# Shaping a minibinder for a RelE/ParE family toxin

The target, a type II toxin-antitoxin system RelE/ParE family toxin from Bacteroidota: MKEIYKLLITASAQKELRKLSKIEAERIIPAIKMLASNPRPHGCKKLVATKNSYRIRIGNYRVLYHIDDFIRVVEVSGIRHRSEAYE

The starting binder, 72 residues long: MKKTILEKFKEARKKSSESDLPYIALQLVNESGSKEDKKEFLNSPEFKEFLSNKSEDIRKRLLRRLKFLINQ

Co-folded model of the target and the binder:
Amino acid sequence: MKEIYKLLITASAQKELRKLSKIEAERIIPAIKMLASNPRPHGCKKLVATKNSYRIRIGNYRVLYHIDDFIRVVEVSGIRHRSEAYE
Amino acid sequence: MKKTILEKFKEARKKSSESDLPYIALQLVNESGSKEDKKEFLNSPEFKEFLSNKSEDIRKRLLRRLKFLINQ
């Protein structure tokens, strides 16, 4: 049985989502919502130098997020085009 | 006049389970555009009392994420 996490999209990530085209948003937003039921999906990468920060690839974008397993929150903090991922 | 984060948190404490309150605090801080309101909430006696009833792990994790959200 999968655990259900609460999903929080930071104000900065919400601004980035609003810049996406309709087609991009239709692909990225559902993938973000699925993190609530599967916070560590196949293909996610943990950022080793961080405390439980991750990224996943959705098309030409990387979604940056943080997982807190204790309070069961997934916090999406960035939506970055692959060419901008180091920012 | 809009309610402050603290007023909304007090209402949430009456209506929500204790286990949801950390998420609700994060959500309220994330949604507010006022840095002063966020700081007043974090320093308020009611929120400090709420935190004092939590384990050290929950307190440290929640404060870290709240501060991240204030400074984003």

The site lies mostly on the target's strands, where hydrophobic Leu8 and Val73 sit among charged residues such as Lys6 and Glu75. Adjoining target loops supply Thr10, Phe70 and Ile71. The binder meets this surface mainly with helices 2 and 5.

All structures and outcomes here are computed predictions, and none has been checked by experiment. Each design makes one or more swaps in the incumbent, the best binder so far.

## Design 1: R65Y

Q: Binder Arg65, in helix 5, rests against target His66 and forms a salt bridge with target Glu75. Is R65Y predicted to be an improvement or a regression in binding?

A: A large regression. The model finds no reliable placement for the binder, possibly because neutral tyrosine cannot replace the salt bridge.

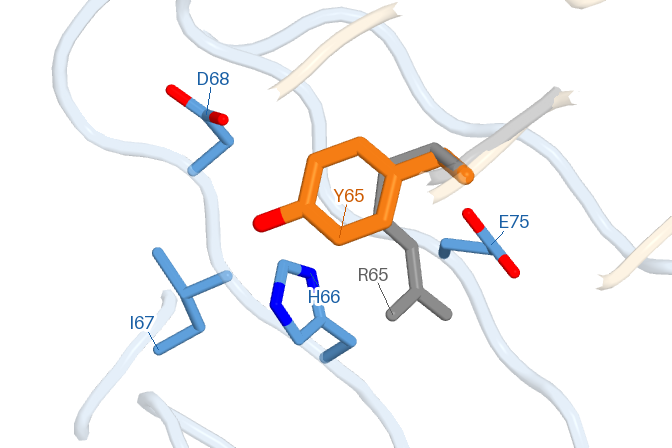
R65Y is overlaid on the earlier pose near target His66, Asp68 and Glu75, with the old side chain gray, the new one orange and target residues blue. Dashes in these pictures mark polar contacts in a single prediction; the discussion ignores those that don't recur across predictions.

## Design 2: R65A

Q: Does R65A, which trims the same arginine back from target His66 and Glu75, tend to improve or spoil predicted binding?

A: It spoils it badly, leaving the pose uncertain. Both replacements remove the positive charge, so the starting arrangement probably depends on pairing with target Glu75.

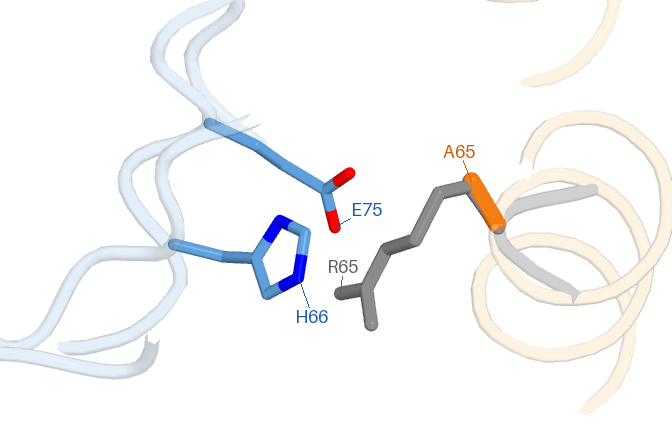
R65A is overlaid on the earlier pose beside target His66 and Glu75.

## Design 3: N30W+F68V

Q: Binder Asn30, in helix 2, touches target Leu8 and Thr10 and hydrogen-bonds to the target backbone at Ile9 and Ala11. Binder Phe68, in helix 5, lies against target Glu75 and Ser77. Does N30W+F68V push predicted affinity up or down?

A: Far down, with no convincing complex. Bulky tryptophan may disrupt the backbone bonds, or valine may cover too little surface, but the effects cannot be separated.

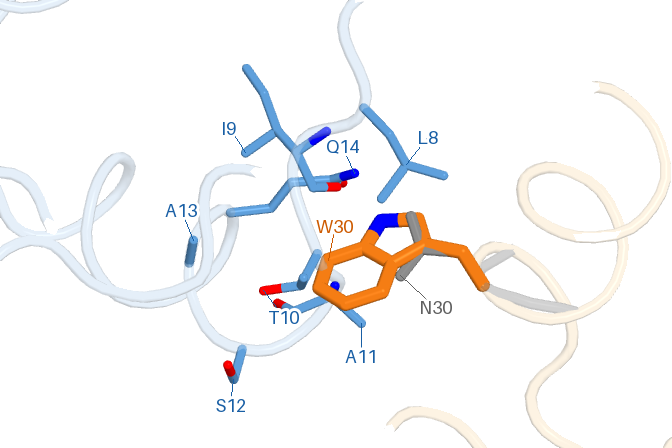
N30W is overlaid on the earlier pose along target Leu8 through Gln14.

## Design 4: Y23N+L26I

Q: In binder helix 2, Tyr23 contacts target Lys6, Leu7 and Val73 and hydrogen-bonds to that leucine's backbone. Binder Leu26 also meets target Val73. Is the target expected to be bound less tightly after Y23N+L26I?

A: Yes, much less tightly, and no dependable pose emerges. Losing the aromatic ring is a plausible cause, though isoleucine's different branching may contribute.

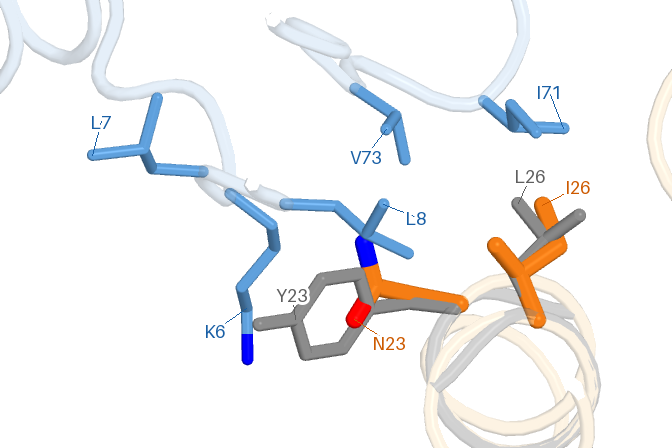
Y23N+L26I is overlaid on the earlier pose near target Lys6, Leu7 and Val73.

## Design 5: D20E+Y23E

Q: Binder Asp20, in helix 2, forms a salt bridge with target Lys6, which binder Tyr23 also touches. Would D20E+Y23E likely compromise the binder's modelled hold?

A: Yes, severely, and its position becomes unclear. D20E preserves the charge, so suspicion falls more on trading a broad ring for a carboxylate.

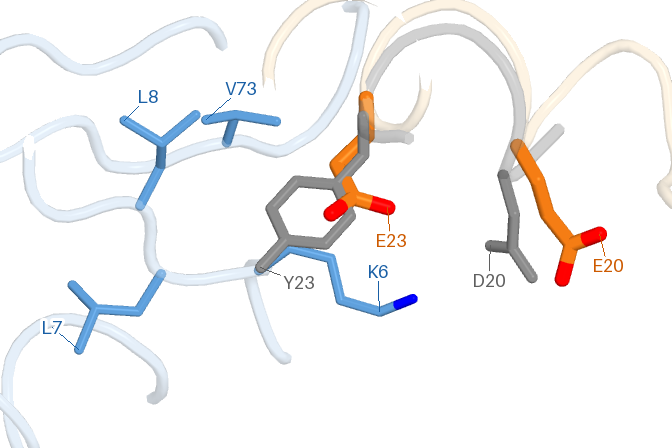
D20E+Y23E is shown with target Lys6, Leu7, Leu8 and Val73.

## Design 6: Y23R+F68Y

Q: Binder Tyr23 covers target Lys6, Leu7 and Val73, while binder Phe68 meets target Glu75 and Ser77. Is Y23R+F68Y a predicted improvement or regression over the incumbent?

A: A large regression, without a trustworthy pose. Arginine may be repelled by target Lys6, and the added hydroxyl's role is unknown. The starting binder remains the incumbent.

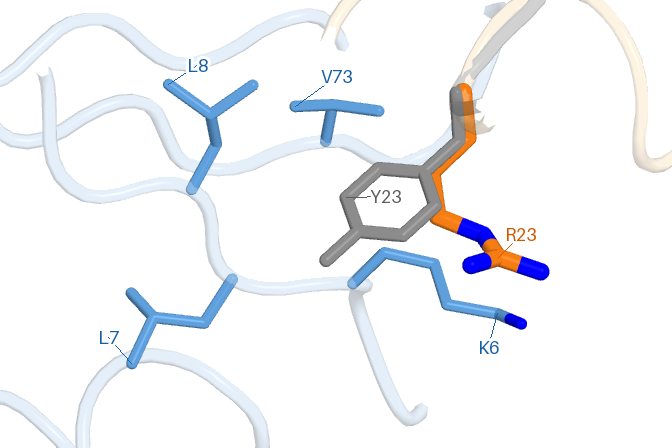
Y23R is overlaid on the earlier pose near target Lys6, Leu7 and Val73.

## Design 7: R65Y+F68I

Q: Binder Arg65 and Phe68 both contact target Glu75, and touch target His66 and Ser77 respectively. Does R65Y+F68I tend to improve or spoil computed binding?

A: It improves it, and both swaps enter the incumbent. The pose shifts, setting binder Tyr65 against target Leu8, Asp68, Ile71 and Val73, with a hydrogen bond to the aspartate. Binder Ile68 contacts target Leu8, Thr10 and Glu75.

Binder Asp20 switches its salt bridge from target Lys6 to Arg72. Binder Tyr23 leaves target Leu7 and Val73, gaining contact with target Tyr5 and a hydrogen bond to the target's Ile4 backbone. Since R65Y fares badly alone, the smaller isoleucine probably permits an arrangement in which tyrosine reaches the hydrophobic patch. F68I alone is untested.

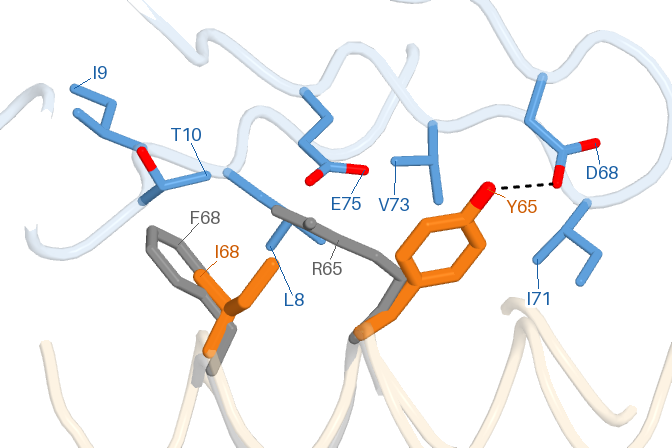
R65Y+F68I is shown with the old binder laid onto the new pose, near target Leu8, Thr10, Asp68, Ile71, Val73 and Glu75.

## Design 8: R61W+I68H

Q: In binder helix 5, Arg61 now forms a salt bridge with target Asp68, and binder Ile68 touches target Leu8, Thr10 and Glu75. Does R61W+I68H move expected affinity up or down?

A: Sharply down, with no settled placement. Tryptophan removes a charge pair and histidine brings polarity to a hydrophobic contact, so either could be responsible.

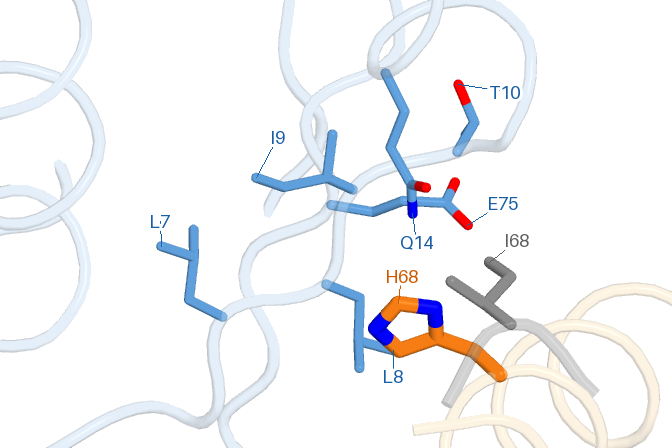
I68H is shown with target Leu8, Thr10 and Glu75.

## Design 9: Y23F

Q: Binder Tyr23 hydrogen-bonds to the target's Ile4 backbone and lies against target Tyr5, Lys6 and Arg72. Will the target be bound less tightly in the model after Y23F?

A: Yes, less tightly. Phenylalanine keeps contact with target Lys6 and Arg72 but loses the backbone bond and target Tyr5. Only the hydroxyl is removed, suggesting that it helps anchor the ring.

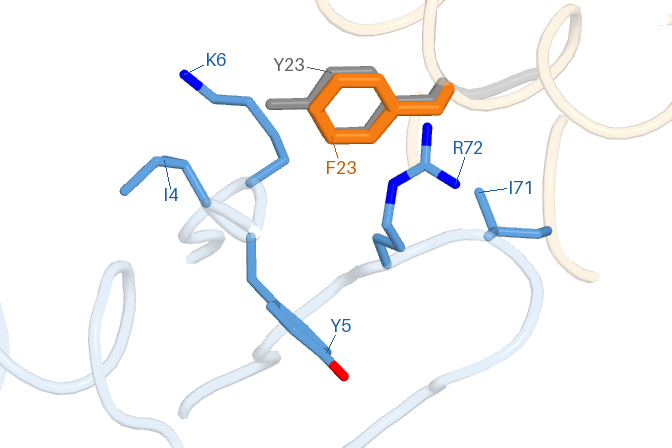
Y23F is shown with target Ile4, Tyr5, Lys6 and Arg72.

## Design 10: L69A

Q: Binder Leu69, in helix 5, leans on target Leu8. Would L69A likely compromise the hold?

A: Unlikely; the hold is predicted to tighten, and L69A joins the incumbent. Alanine only grazes target Leu8, but Gln72, at the binder's tip, now contacts that residue and hydrogen-bonds to the target's Leu7 backbone. Removing bulk may let the tip settle closer.

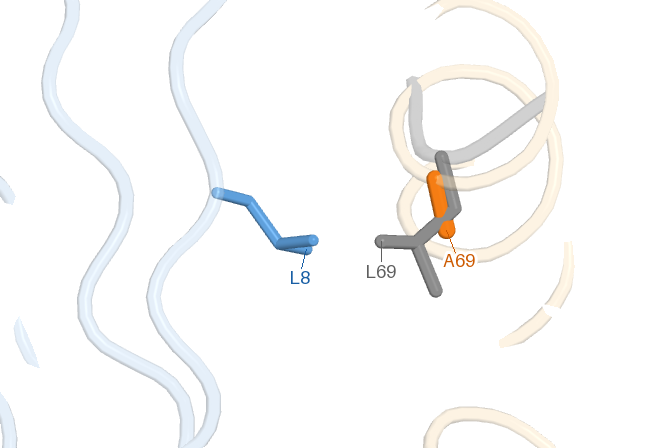
L69A is shown beside target Leu8.

## Design 11: Y23E+Y65K

Q: Binder Tyr23 engages target Ile4, Tyr5, Lys6 and Arg72, while binder Tyr65 engages target Leu8, Asp68, Ile71 and Val73. In computed binding, is Y23E+Y65K an improvement or a regression?

A: A major regression, and the complex is poorly defined. Flexible, charged side chains probably cannot reproduce the rings' packing, even with opposite charges nearby.

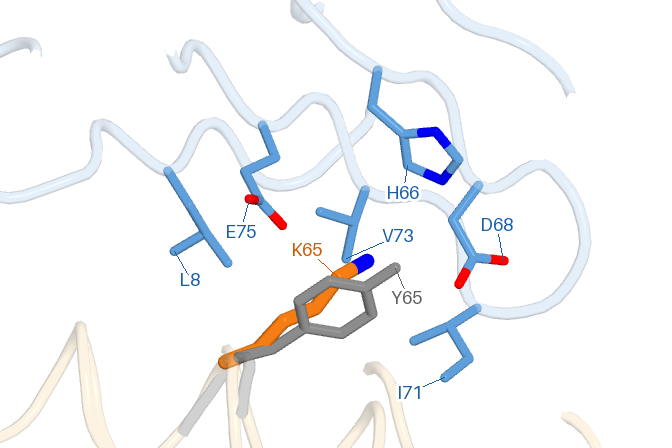
Y65K is overlaid on the earlier pose near target Leu8, Asp68, Ile71 and Val73.

## Design 12: L26S+I68L

Q: Binder Leu26 now just brushes target Lys6, Ile71 and Val73, and binder Ile68 sits against target Leu8, Thr10 and Glu75. Does L26S+I68L tend to improve or spoil modelled binding?

A: It spoils it greatly, yielding no credible pose. Serine gives up hydrophobic surface, and leucine may fit differently from isoleucine despite their equal size.

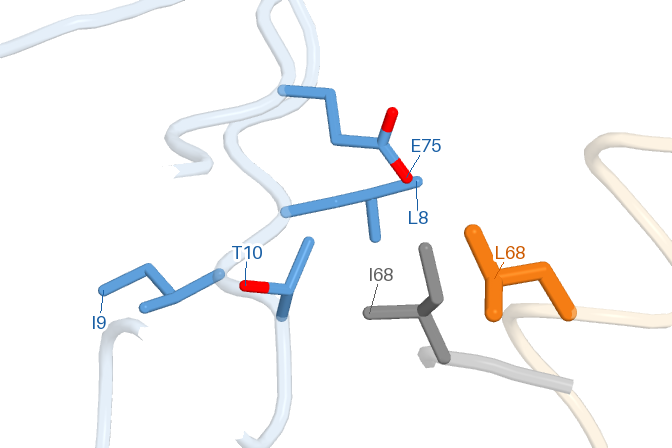
I68L is shown with target Leu8, Ile9, Thr10 and Glu75.

## Design 13: I70V

Q: Binder Ile70, in helix 5, has no consistent contact with the target. Does I70V push predicted affinity up or down?

A: Neither direction, it seems. Valine makes no lasting contact either, which probably explains the indifference. The incumbent keeps isoleucine.

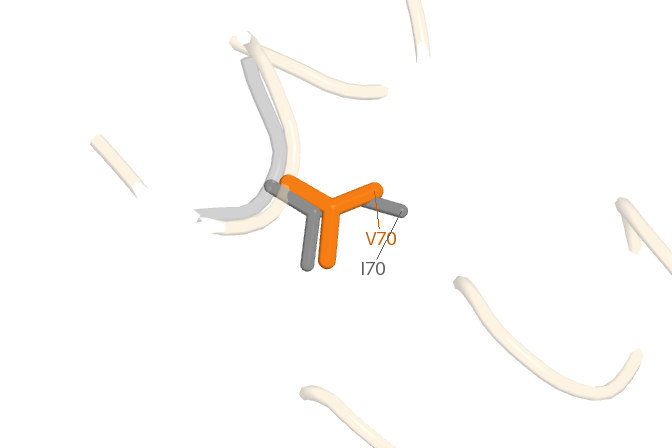
I70V is shown with no target residue near enough to draw.

## Design 14: R64I+Y65R

Q: In helix 5, binder Arg64 forms a salt bridge with target Glu75. Binder Tyr65 covers the hydrophobic patch and hydrogen-bonds to target Asp68. Is looser binding expected after R64I+Y65R?

A: Yes, far looser, with the pose unresolved. Restoring the original arginine at binder position 65 apparently cannot offset losing both the ring and the neighbouring salt bridge.

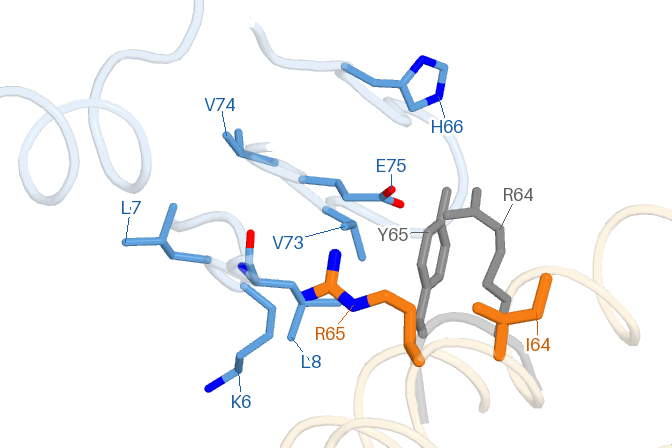
R64I+Y65R is overlaid on the earlier pose near target Leu8, His66, Val73 and Glu75.

## Design 15: L26A

Q: Binder Leu26 makes glancing contact with target Lys6, Ile71 and Val73. Would L26A likely compromise the predicted hold?

A: Yes, severely, and the binder cannot be placed reliably. Such light contacts do not explain so large a loss. The side chain may fill space or support the binder's own fold.

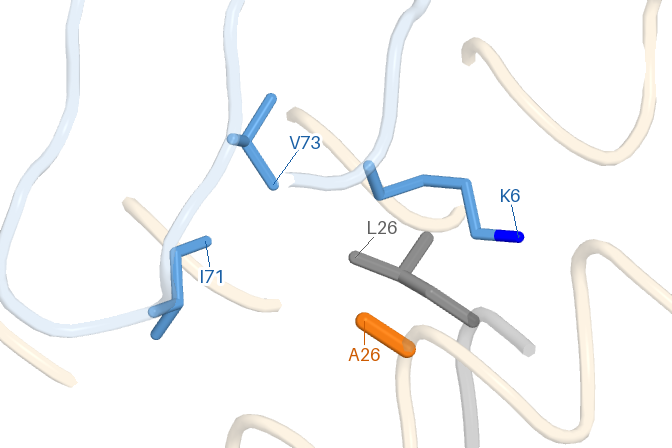
L26A is shown with target Lys6, Ile71 and Val73.

## Design 16: Y65F+A69Q

Q: Binder Tyr65 hydrogen-bonds to target Asp68 from the hydrophobic patch, and binder Ala69 skims target Leu8. Is Y65F+A69Q a predicted improvement or regression?

A: A large regression, with no clear binding arrangement. Phenylalanine cannot make the hydrogen bond, and glutamine restores bulk where trimming helps. Either or both may matter.

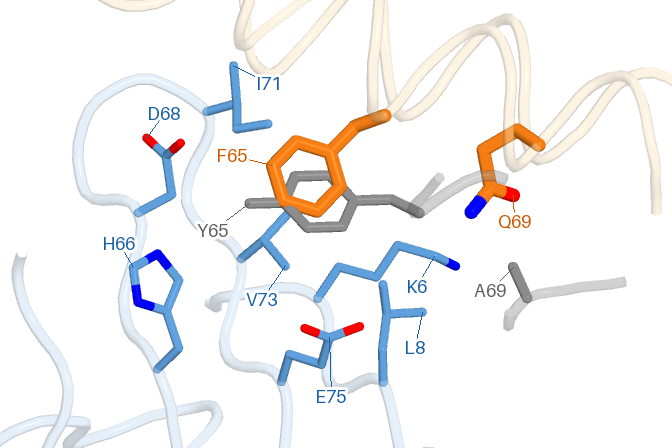
Y65F+A69Q is shown with target Leu8, His66, Asp68 and Val73.

## Design 17: L26V+N30S

Q: Binder Leu26 lightly touches target Lys6, Ile71 and Val73, while binder Asn30 now scarcely reaches the same lysine. Does L26V+N30S tend to improve or spoil predicted binding?

A: It improves it, and both swaps are kept. Binder Val26 nestles against target Lys6 and Leu8. That lysine also gains a hydrogen bond with binder Ser30 and a salt bridge with binder Glu31. Binder Tyr23 adds contact with target Ile71, though binder Gln72 loses its bond to target Leu7. The shorter side chains may let helix 2 sit more snugly, but neither swap can be credited alone.

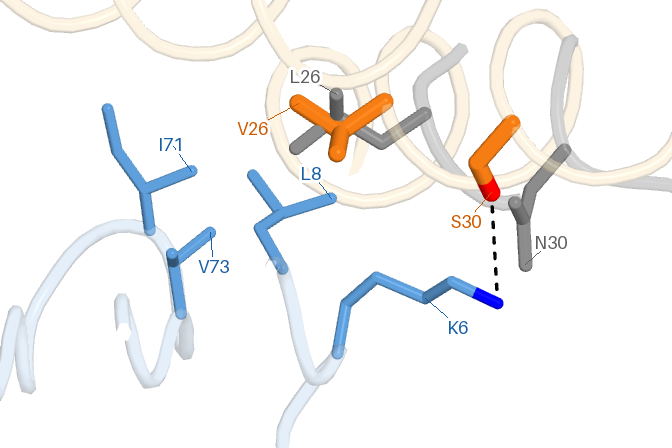
L26V+N30S is shown with target Lys6, Leu8, Ile71 and Val73.

## What this target wants

The best design carries L26V+N30S+R65Y+F68I+L69A and is predicted to bind far better than the start.

Its sequence: MKKTILEKFKEARKKSSESDLPYIAVQLVSESGSKEDKKEFLNSPEFKEFLSNKSEDIRKRLLRYLKIAINQ

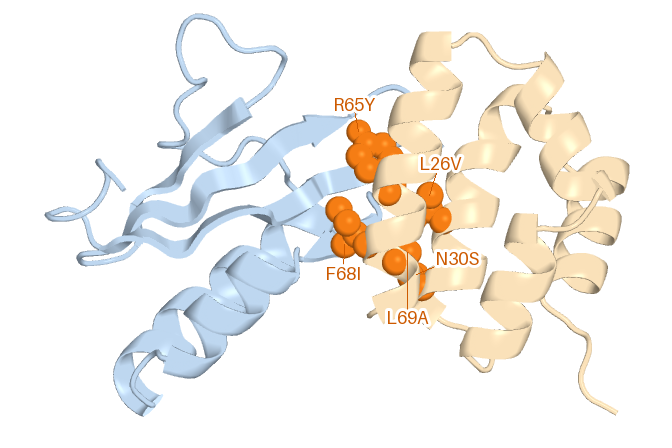
The final complex shows the target in pale blue and the binder in pale orange, with side chains that differ from the start as orange spheres.

The predictions favor an interface built around two binder tyrosines, each combining ring packing with hydrogen bonding. Binder Tyr23 bonds to the target's Ile4 backbone, and even phenylalanine is a poorer substitute. Binder Tyr65 covers target Leu8, Ile71 and Val73 and, in the final complex, bonds to target His66 and Asp68. It is favored together with isoleucine at binder position 68.

Around these, the predictions favor compact binder residues: hydrophobic valine at 26 paired with polar serine at 30, and alanine at 69. Binder Pro22 and Ile58 add packing against target Ile71 and Phe70 respectively. Complementary charges complete the interface, with binder Asp20, Glu31, Arg61 and Arg64 meeting target Arg72, Lys6, Asp68 and Glu75 in that order.

The predictions disfavor cutting binder position 26 down to alanine or removing the hydroxyl at 23. On the weaker evidence of paired swaps, they also argue against replacing either tyrosine with a charged residue in this pose, removing the helix 5 salt bridges, or exchanging the isoleucine at 68.